# Shaping a nanobody against the HTH domain of HI_1052

A phenylalanine on a helix, with leucines and glutamines nearby, marks the site studied here. It belongs to the AraC/XylS-type helix-turn-helix domain of HI_1052, an uncharacterized transcriptional regulator from Haemophilus influenzae. All structures and binding effects below are computed, not measured.

Target sequence: KRLNTALIAILQQPQNDWHIEQLAELATMSRANFIRIFQQHIGMSPGRFLTKVRLQSAAFLLKQSQQSVLAIALEVGYQSEAHFCKVFKNYYQLSPSQYRKS

Starting nanobody: QLQLVESGGGLVQAGGSLRLSCTASGFSRVMGWFRQGPGKEREFVASIYWLGLLPNYADSVKGRFTISRDNAKNTLYLQMNSLKSEDTAVYYCAAKGPRRFGYLTSPSSVDYWGKGTRVTVSS

Predicted structure:
């Protein structure tokens, strides 16, 4: 329940520069307790979850819009296209351009 | 422009089940179902966040209805079990715009509506 405030924040604004301390504060927990509870309930760290949400949002935009890869990267919270493409490819095993065509 | 297309409505006897579907043409961080019974205002039924997280239900349907979504198919579902005559309504798929934030808990919070699908529960 307290975790829901942090989850909603990430899901609604994945582009924000979230830090673990901010998310813990939203959940009204200590940093250590937040990390433990998040892992226990979500099955992954808060940072990995944020990456997942950003990349899945990007994947959807790649298929459902004509936005450039750079525009999508910025929209989901990455500061460079090169970094976004690397992280995306590691996650999806395809570049953003390849993913769009698939 | 987000388009929402519902299906799955029909006539069912009380105690029966129906599954509604809504296909979306675009991305939305939160989607849901509303309904409008005869002579009534549209009311919230259920909502769910992207990735299938944080389902929320009106008290009147809690325990009987299950909302889910399939992000790969861009489709929202409502499984309705133990249907009652008071569940008779036109059911509307609802969504926030792709860059809009906030909750989907009242008709005024909705950016896009489907055309609706009629559910009739006979006794």
């Amino acid at each position: 329940k307290r975790l829901n405030t942090a989850l909603i924040a990430i899901l609604q604004q994945p582009q924000n520069d979230w830090h673990i301390e901010q998310l813990a504060e939203l959940a009204t927990m200590s940093r250590a307790n937040f990390i433990r509870i998040f892992q226990q309930h979500i099955g992954m760290s808060p940072g990995r979850f944020l990456t997942k949400v950003r990349l899945q949002s990007a994947a959807f935009l790649l298929k459902q819009s004509q936005q450039s890869v750079l525009a999508i990267a910025l929209e989901v919270g990455y500061q460079s296209e090169a970094h976004f493409c690397k992280v995306f490819k590691n996650y999806y095993q395809l570049s953003p351009s390849q993913y769009r065509k698939s | 422009q987000l388009q929402l297309v519902e299906s799955g409505g029909g006539l069912v006897q009380a105690g029966g089940s129906l599954r509604l579907s809504c296909t979306a043409s675009g991305f939305s961080r939160v989607m849901g179902w509303f309904r409008q019974g005869p002579g009534k205002e549209r009311e919230f039924v259920a909502s769910i966040y992207w990735l299938g997280l944080l389902p929320n239900y009106a008290d009147s349907v809690k325990g009987r209805f299950t909302i889910s979504r399939d992000n790969a198919k861009n489709t929202l579902y409502l499984q309705m079990n133990s249907l009652k005559s008071e569940d008779t309504a036109v059911y509307y798929c609802a969504a926030k715009g792709p860059r809009r934030f906030g909750y989907l808990t009242s008709p005024s919070s909705v950016d896009y509506w489907g055309k609706g699908t009629r559910v009739t529960v006979s006794s």

Residues are numbered sequentially along each chain, without an antibody numbering scheme. Every replacement is in the binder, and each mutant is compared with the template, the best design so far.

## 1. L53F and P98R

The starting nanobody has no reliable modelled pose, so its contacts are unknown. What happens with L53F in CDR2 and P98R in CDR3?

Result: Predicted binding is far stronger, and this mutant becomes the template. F53 rests against target L11 and F49, while R98 forms a hydrogen bond with target Q67 and a salt bridge with E75. Either the hydrophobic or the charged contact could help settle the pose, and their shares cannot be separated.

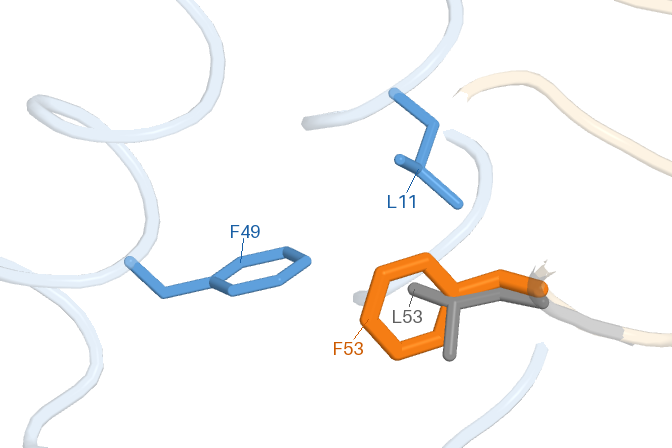
L53F beside target L11 and F49, with the old side chain gray, the new one orange and target residues blue. Here and below, any dashes link polar atoms that lie close in one sampled model; the discussion ignores those that don't recur across predictions.

## 2. R98G and R100S

In CDR3, R98 engages target Q67 and E75, and R100 makes a backbone hydrogen bond to target Q12. How do R98G and R100S fare together?

Result: The mutant scores below the template. G98 has no stable contact, and S100 only grazes target Q12. Losing the salt bridge is a plausible cause, though this pair does not isolate it.

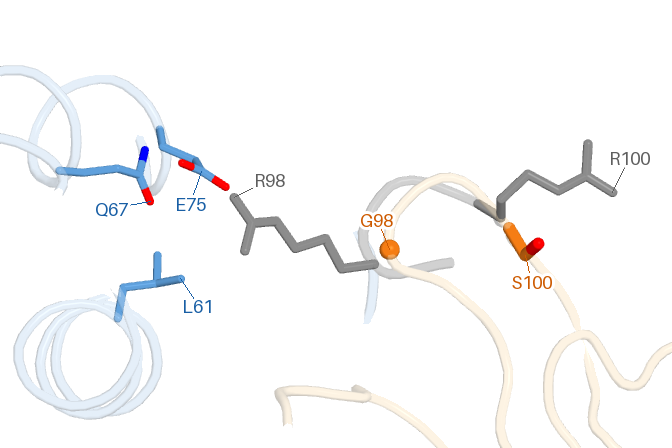
R98G and R100S, with target L61, Q67 and E75.

## 3. R29N

R29 in CDR1 hydrogen-bonds to target S57 and the backbone of L11, and lies against Q12 and P14. What does R29N do?

Result: This mutant is expected to be a weaker binder. N29 reaches only target Q12, touching it and bonding to its backbone, and binder F27 loses target S57 and L61. Asparagine is probably too short to bridge the two helices as arginine does.

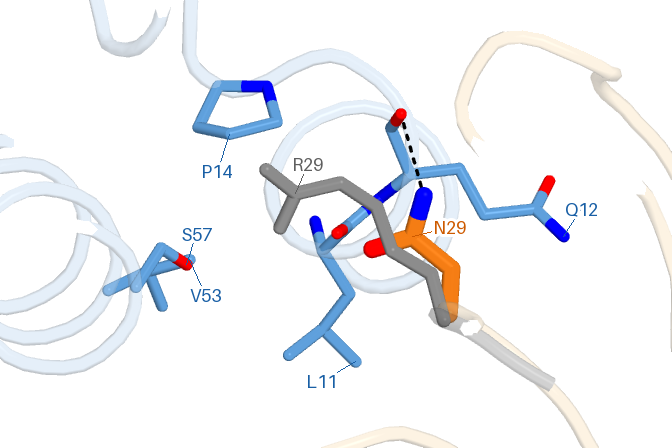
R29N among target L11, Q12, P14, V53 and S57.

## 4. W50F and R100S

W50 in CDR2 leans on target F60, and R100 has its backbone bond to target Q12. What follows from W50F with R100S?

Result: The mutant scores above the template, and both replacements are carried forward. F50 sits against target Q56 and S57, S100 just brushes Q12, and binder Y49 gains target L11. The smaller ring may fit this helix better, but neither replacement is tested alone.

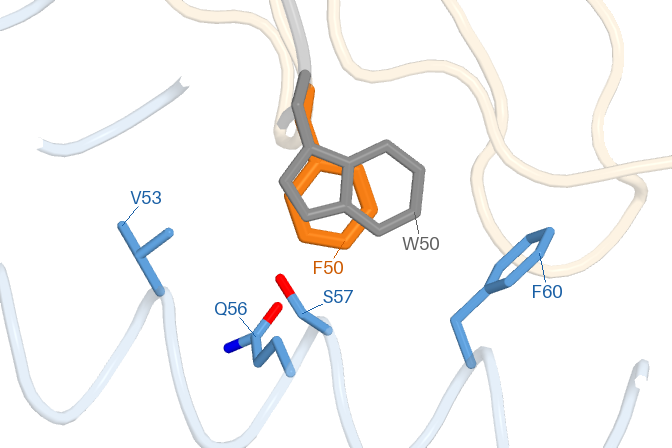
W50F near target V53, Q56, S57 and F60.

## 5. F101I

F101 in CDR3 touches target Q12 and Q13, where a helix gives way to a loop. How does F101I compare?

Result: Predicted binding is slightly stronger, so I101 joins the template. It touches only target Q13. A ring seems unnecessary at this polar edge, although the contacts do not explain the small gain.

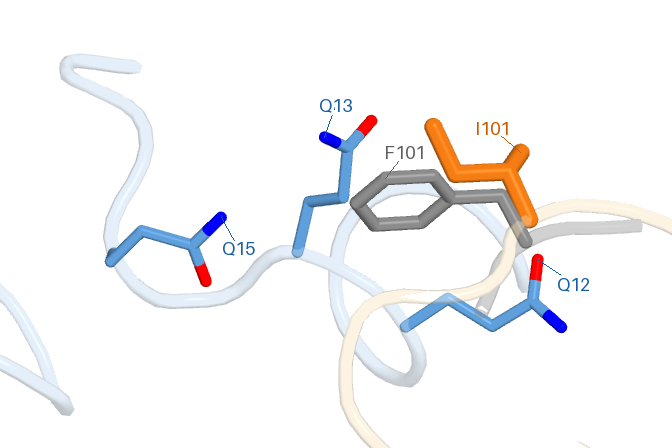
F101I beside target Q12, Q13 and Q15.

## 6. R29L

Binder R29 still bonds to target S57 and the L11 backbone while touching Q12 and P14. What is the effect of R29L?

Result: The mutant scores far below the template. L29 meets target L11 and Q12, but its side chain cannot form hydrogen bonds, a likely reason for the drop. Binder F27 again loses target S57 and L61, and new framework contacts with target Q64 do not compensate.

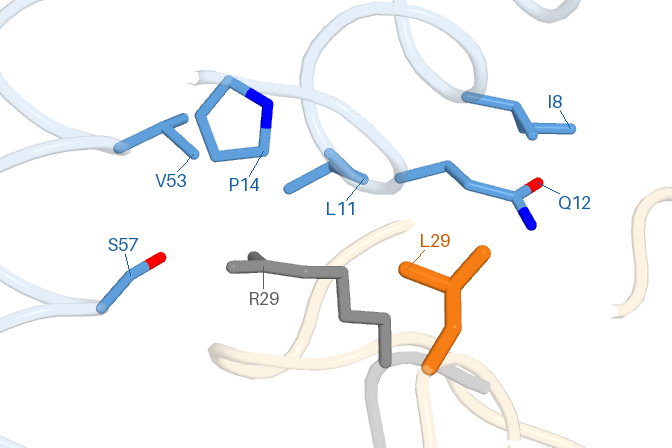
R29L among target I8, L11, Q12, P14, V53 and S57.

## 7. R98G

Binder R98 lies along target L61 and bonds with Q67 and E75. What does R98G do by itself?

Result: Predicted binding is weaker. G98 keeps none of these contacts, although binder S100 gains a backbone hydrogen bond to target Q12. This suggests that the long, positive side chain earns its place opposite the target's glutamate.

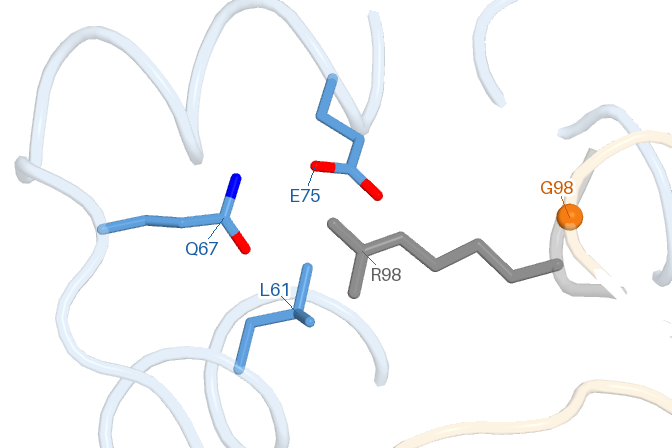
R98G with target L61, Q67 and E75.

## 8. Y103F

Y103 in CDR3 rests on target I8. How does Y103F, which removes just the hydroxyl, fare?

Result: It scores below the template. F103 still touches target I8, while elsewhere binder R98 loses its hydrogen bond to target Q67. The local contacts do not explain the decline, though the hydroxyl may help position CDR3.

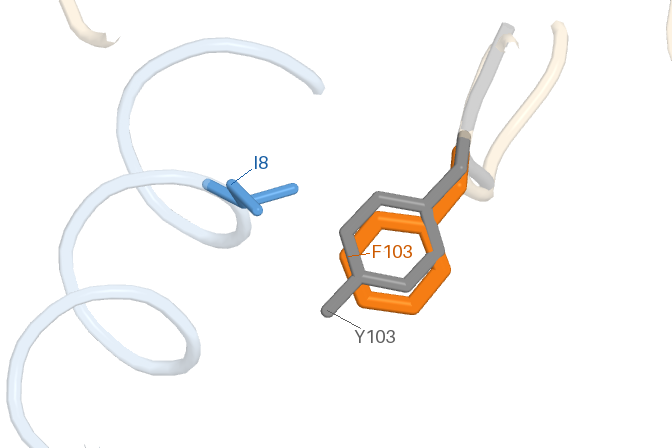
Y103F next to target I8.

## 9. F27V and Y49L

F27 in CDR1 covers target S57, F60 and L61, and Y49 in CDR2 covers target I8, L11 and Q12. What comes of F27V with Y49L?

Result: The mutant is expected to be a far weaker binder. V27 retains only target F60 and L61, and L49 only I8 and L11. Binder R29 also loses its bond to target S57. The smaller side chains probably fill these surfaces less well, but either could dominate the loss.

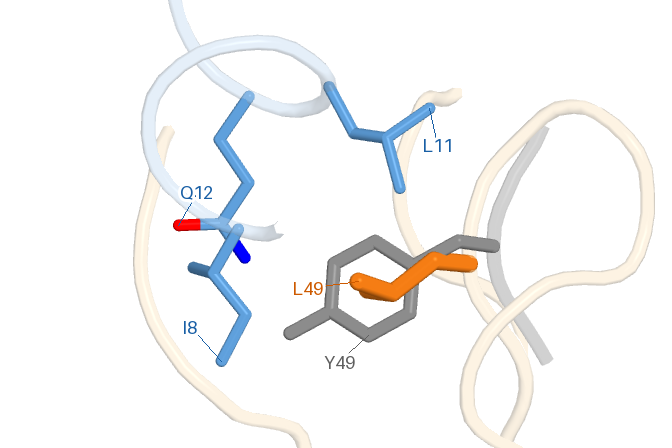
Y49L against target I8, L11 and Q12.

## 10. F53G

Binder F53 sits on the hydrophobic patch formed by target L11 and F49. What happens with F53G?

Result: Predicted binding is far weaker. G53 hardly reaches target L11, and binder R29 loses its bond to that residue's backbone. Glycine presumably leaves the patch uncovered and may also loosen CDR2.

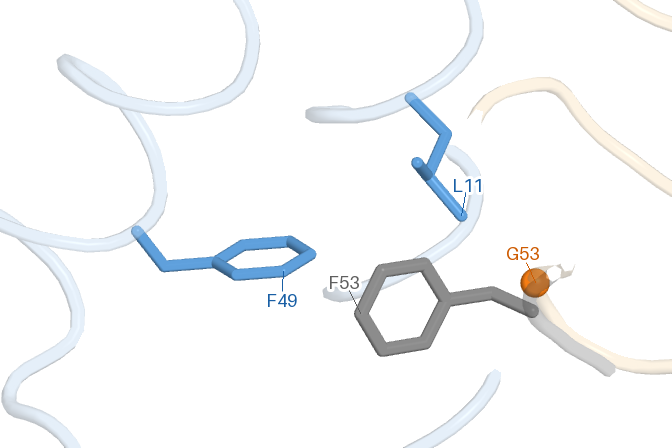
F53G beside target L11 and F49.

## 11. R29Y and I101Y

Binder R29 links target S57 to the L11 backbone, and binder I101 touches target Q13. How do R29Y and I101Y compare?

Result: The pair scores below the template. Y29 contacts target L11, Q12, P14 and S57, and Y101 spreads over target I8, Q12 and Q13. The added packing apparently cannot replace arginine's hydrogen bonds, though Y101 may share the blame.

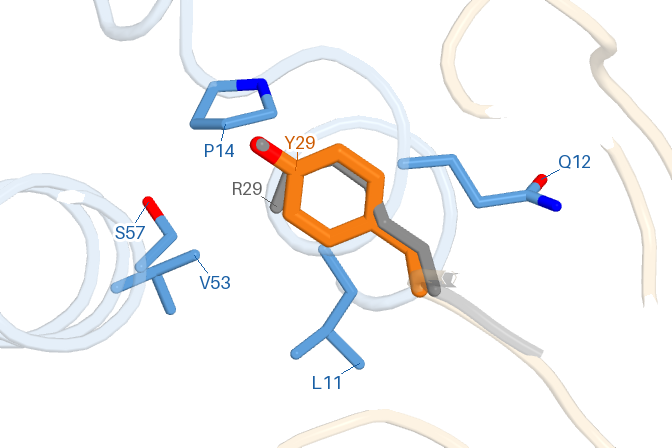
R29Y among target L11, Q12, P14, V53 and S57.

## 12. L54G

L54 in CDR2 nestles against target L7 and I8. What does L54G change?

Result: A weaker binder is expected. G54 makes no lasting contact, and binder Y49, F50 and Y103 also lose some packing. Leucine likely helps bury this nonpolar stretch of the target's first helix.

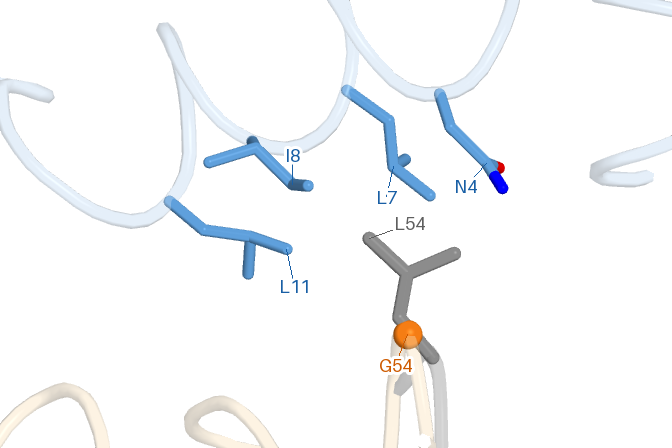
L54G near target N4, L7, I8 and L11.

## 13. F27Q

The ring of binder F27 lies across target S57, F60 and L61. How does the polar replacement F27Q fare?

Result: It scores far below the template. Q27 hydrogen-bonds to target S57 and still touches F60, but loses L61. The new bond seems a poor trade for an aromatic ring on this largely hydrophobic surface.

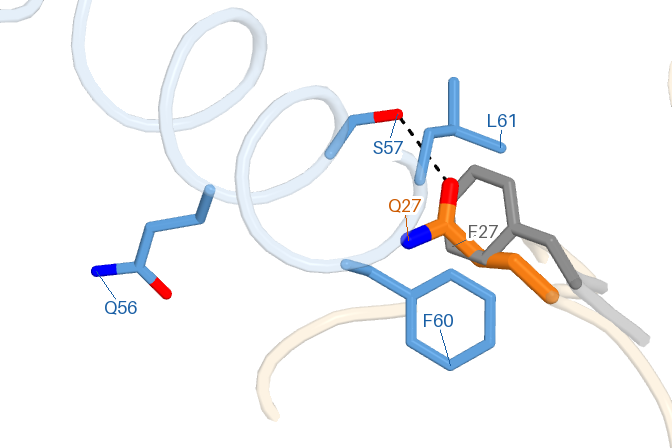
F27Q with target Q56, S57, F60 and L61.

## 14. F27M and F50N

Binder F27 contacts target S57, F60 and L61, and binder F50 meets Q56, S57 and F60 on the same target helix. What follows from F27M with F50N?

Result: Predicted binding is far weaker, and the complex can no longer be modelled with confidence. Removing both rings may deprive the nanobody of its hold on this helix, but there are no contacts to check that against.

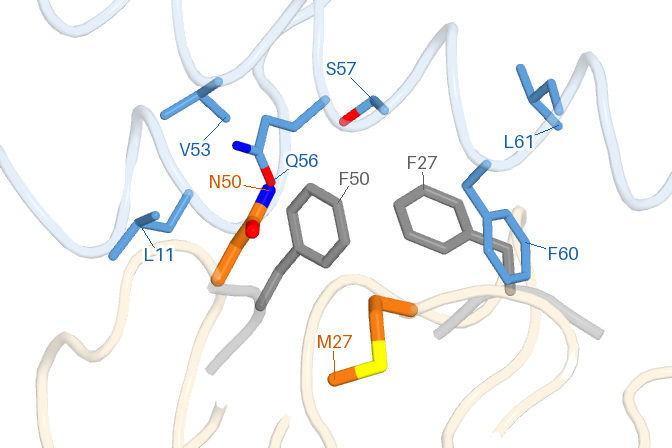
F27M and F50N, with target L11, V53, Q56, S57, F60 and L61.

## 15. G26V

G26 in CDR1 only grazes target F60. What is the effect of G26V?

Result: The mutant scores below the template. V26 is just as marginal, and binder F50 loses target F60. Direct contacts explain little here, and glycine may permit a loop shape that branched valine resists.

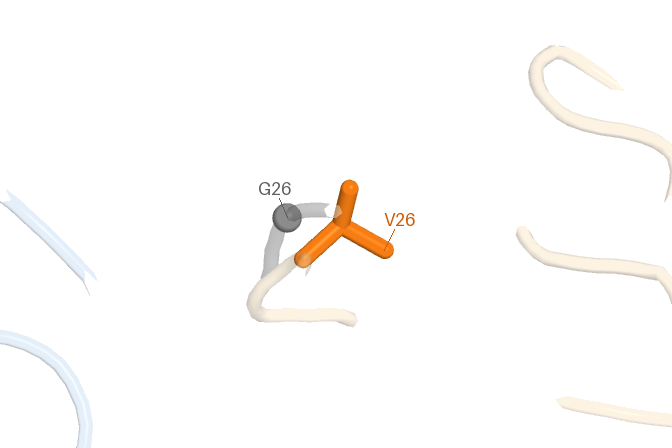
G26V, with no target residue close enough to be drawn.

## 16. V30L

V30 in CDR1 makes only glancing contact with target Q12. What does V30L do?

Result: Predicted binding is stronger, and L30 enters the template. It still only brushes target Q12, while binder R29 loses its bond to the target L11 backbone and binder Y103 leaves target I8. These changes do not account for the gain, which might arise from packing within the nanobody.

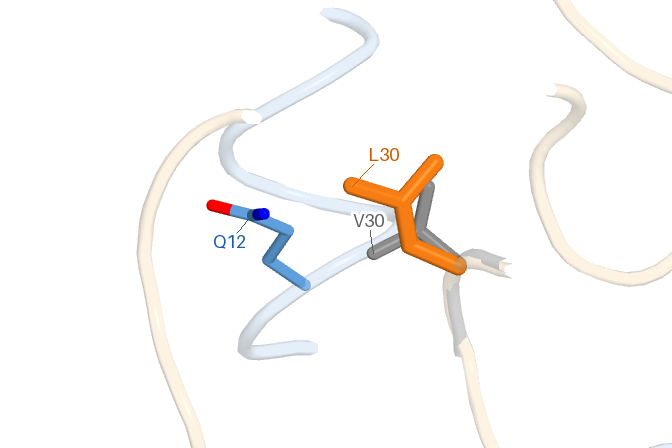
V30L near target Q12.

## 17. F53Y

Binder F53 covers target L11 and F49. How does F53Y, which adds a hydroxyl, compare?

Result: The mutant is expected to be a stronger binder and becomes the template. Y53 keeps both contacts and adds a hydrogen bond to target K52. Tyrosine probably suits a hydrophobic patch with a lysine at its rim.

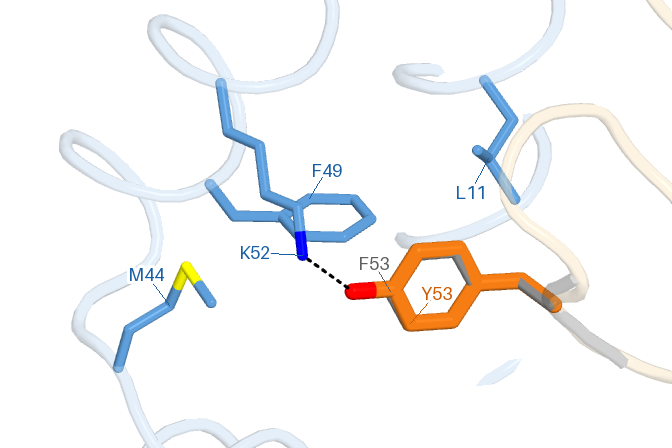
F53Y among target L11, M44, F49 and K52.

## 18. G26W and Y49S

Binder G26 scarcely reaches target F60, while binder Y49 lies on target I8, L11 and Q12. What happens with G26W and Y49S?

Result: The mutant scores far below the template. W26 finds target Q64, but S49 only skims I8 and L11, and binder F27 slips off target S57 and L61. Lost tyrosine packing, a displaced CDR1 or both could be responsible.

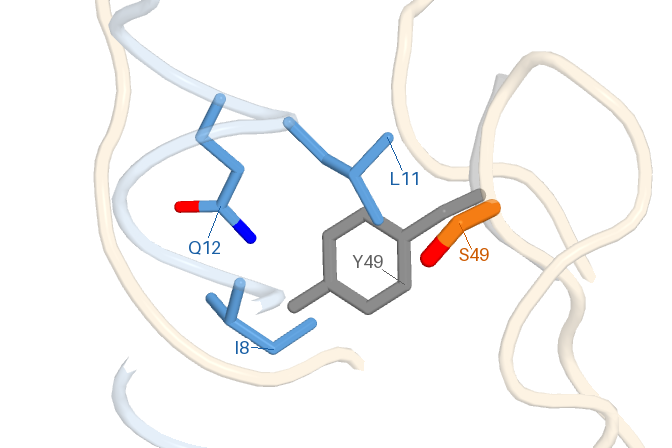
Y49S beside target I8, L11 and Q12.

## The resulting design

The best design is the mutant from trial 17, which differs from the start by V30L, W50F, L53Y, P98R, R100S and F101I. Its predicted binding is far stronger than that of the start, and its interface is modelled with confidence.

Final sequence: QLQLVESGGGLVQAGGSLRLSCTASGFSRLMGWFRQGPGKEREFVASIYFLGYLPNYADSVKGRFTISRDNAKNTLYLQMNSLKSEDTAVYYCAAKGRRSIGYLTSPSSVDYWGKGTRVTVSS

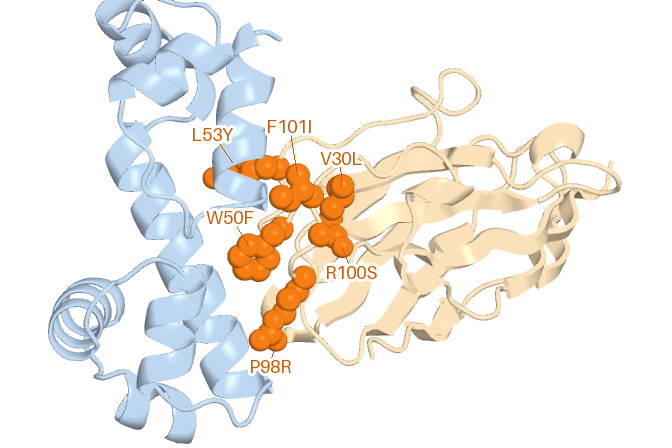
The whole complex, with the target pale blue, the binder pale orange and side chains that differ from the start as orange spheres.

## What this target wants from a binder

The predictions favor aromatic cover for the target's hydrophobic helical surfaces. Binder position 27 suits phenylalanine against target F60 and L61. Position 53 suits a ring over target L11 and F49, preferably tyrosine, which also reaches K52. Binder L54 extends the cover to target L7 and I8. Binder Y49 and F50 appear to contribute too, although their evidence comes from paired replacements.

Two binder arginines supply the favored polar contacts: R29 reaches target S57, and R98 pairs with target Q67 and E75. Around them, the predictions prefer binder G26, L30, Y103 and, slightly, I101, for reasons that direct contacts leave unclear.

The changes to avoid, by these predictions, are glycine at binder positions 53, 54 or 98, loss of the ring at 27, added bulk at 26, and shorter or nonpolar substitutes for R29.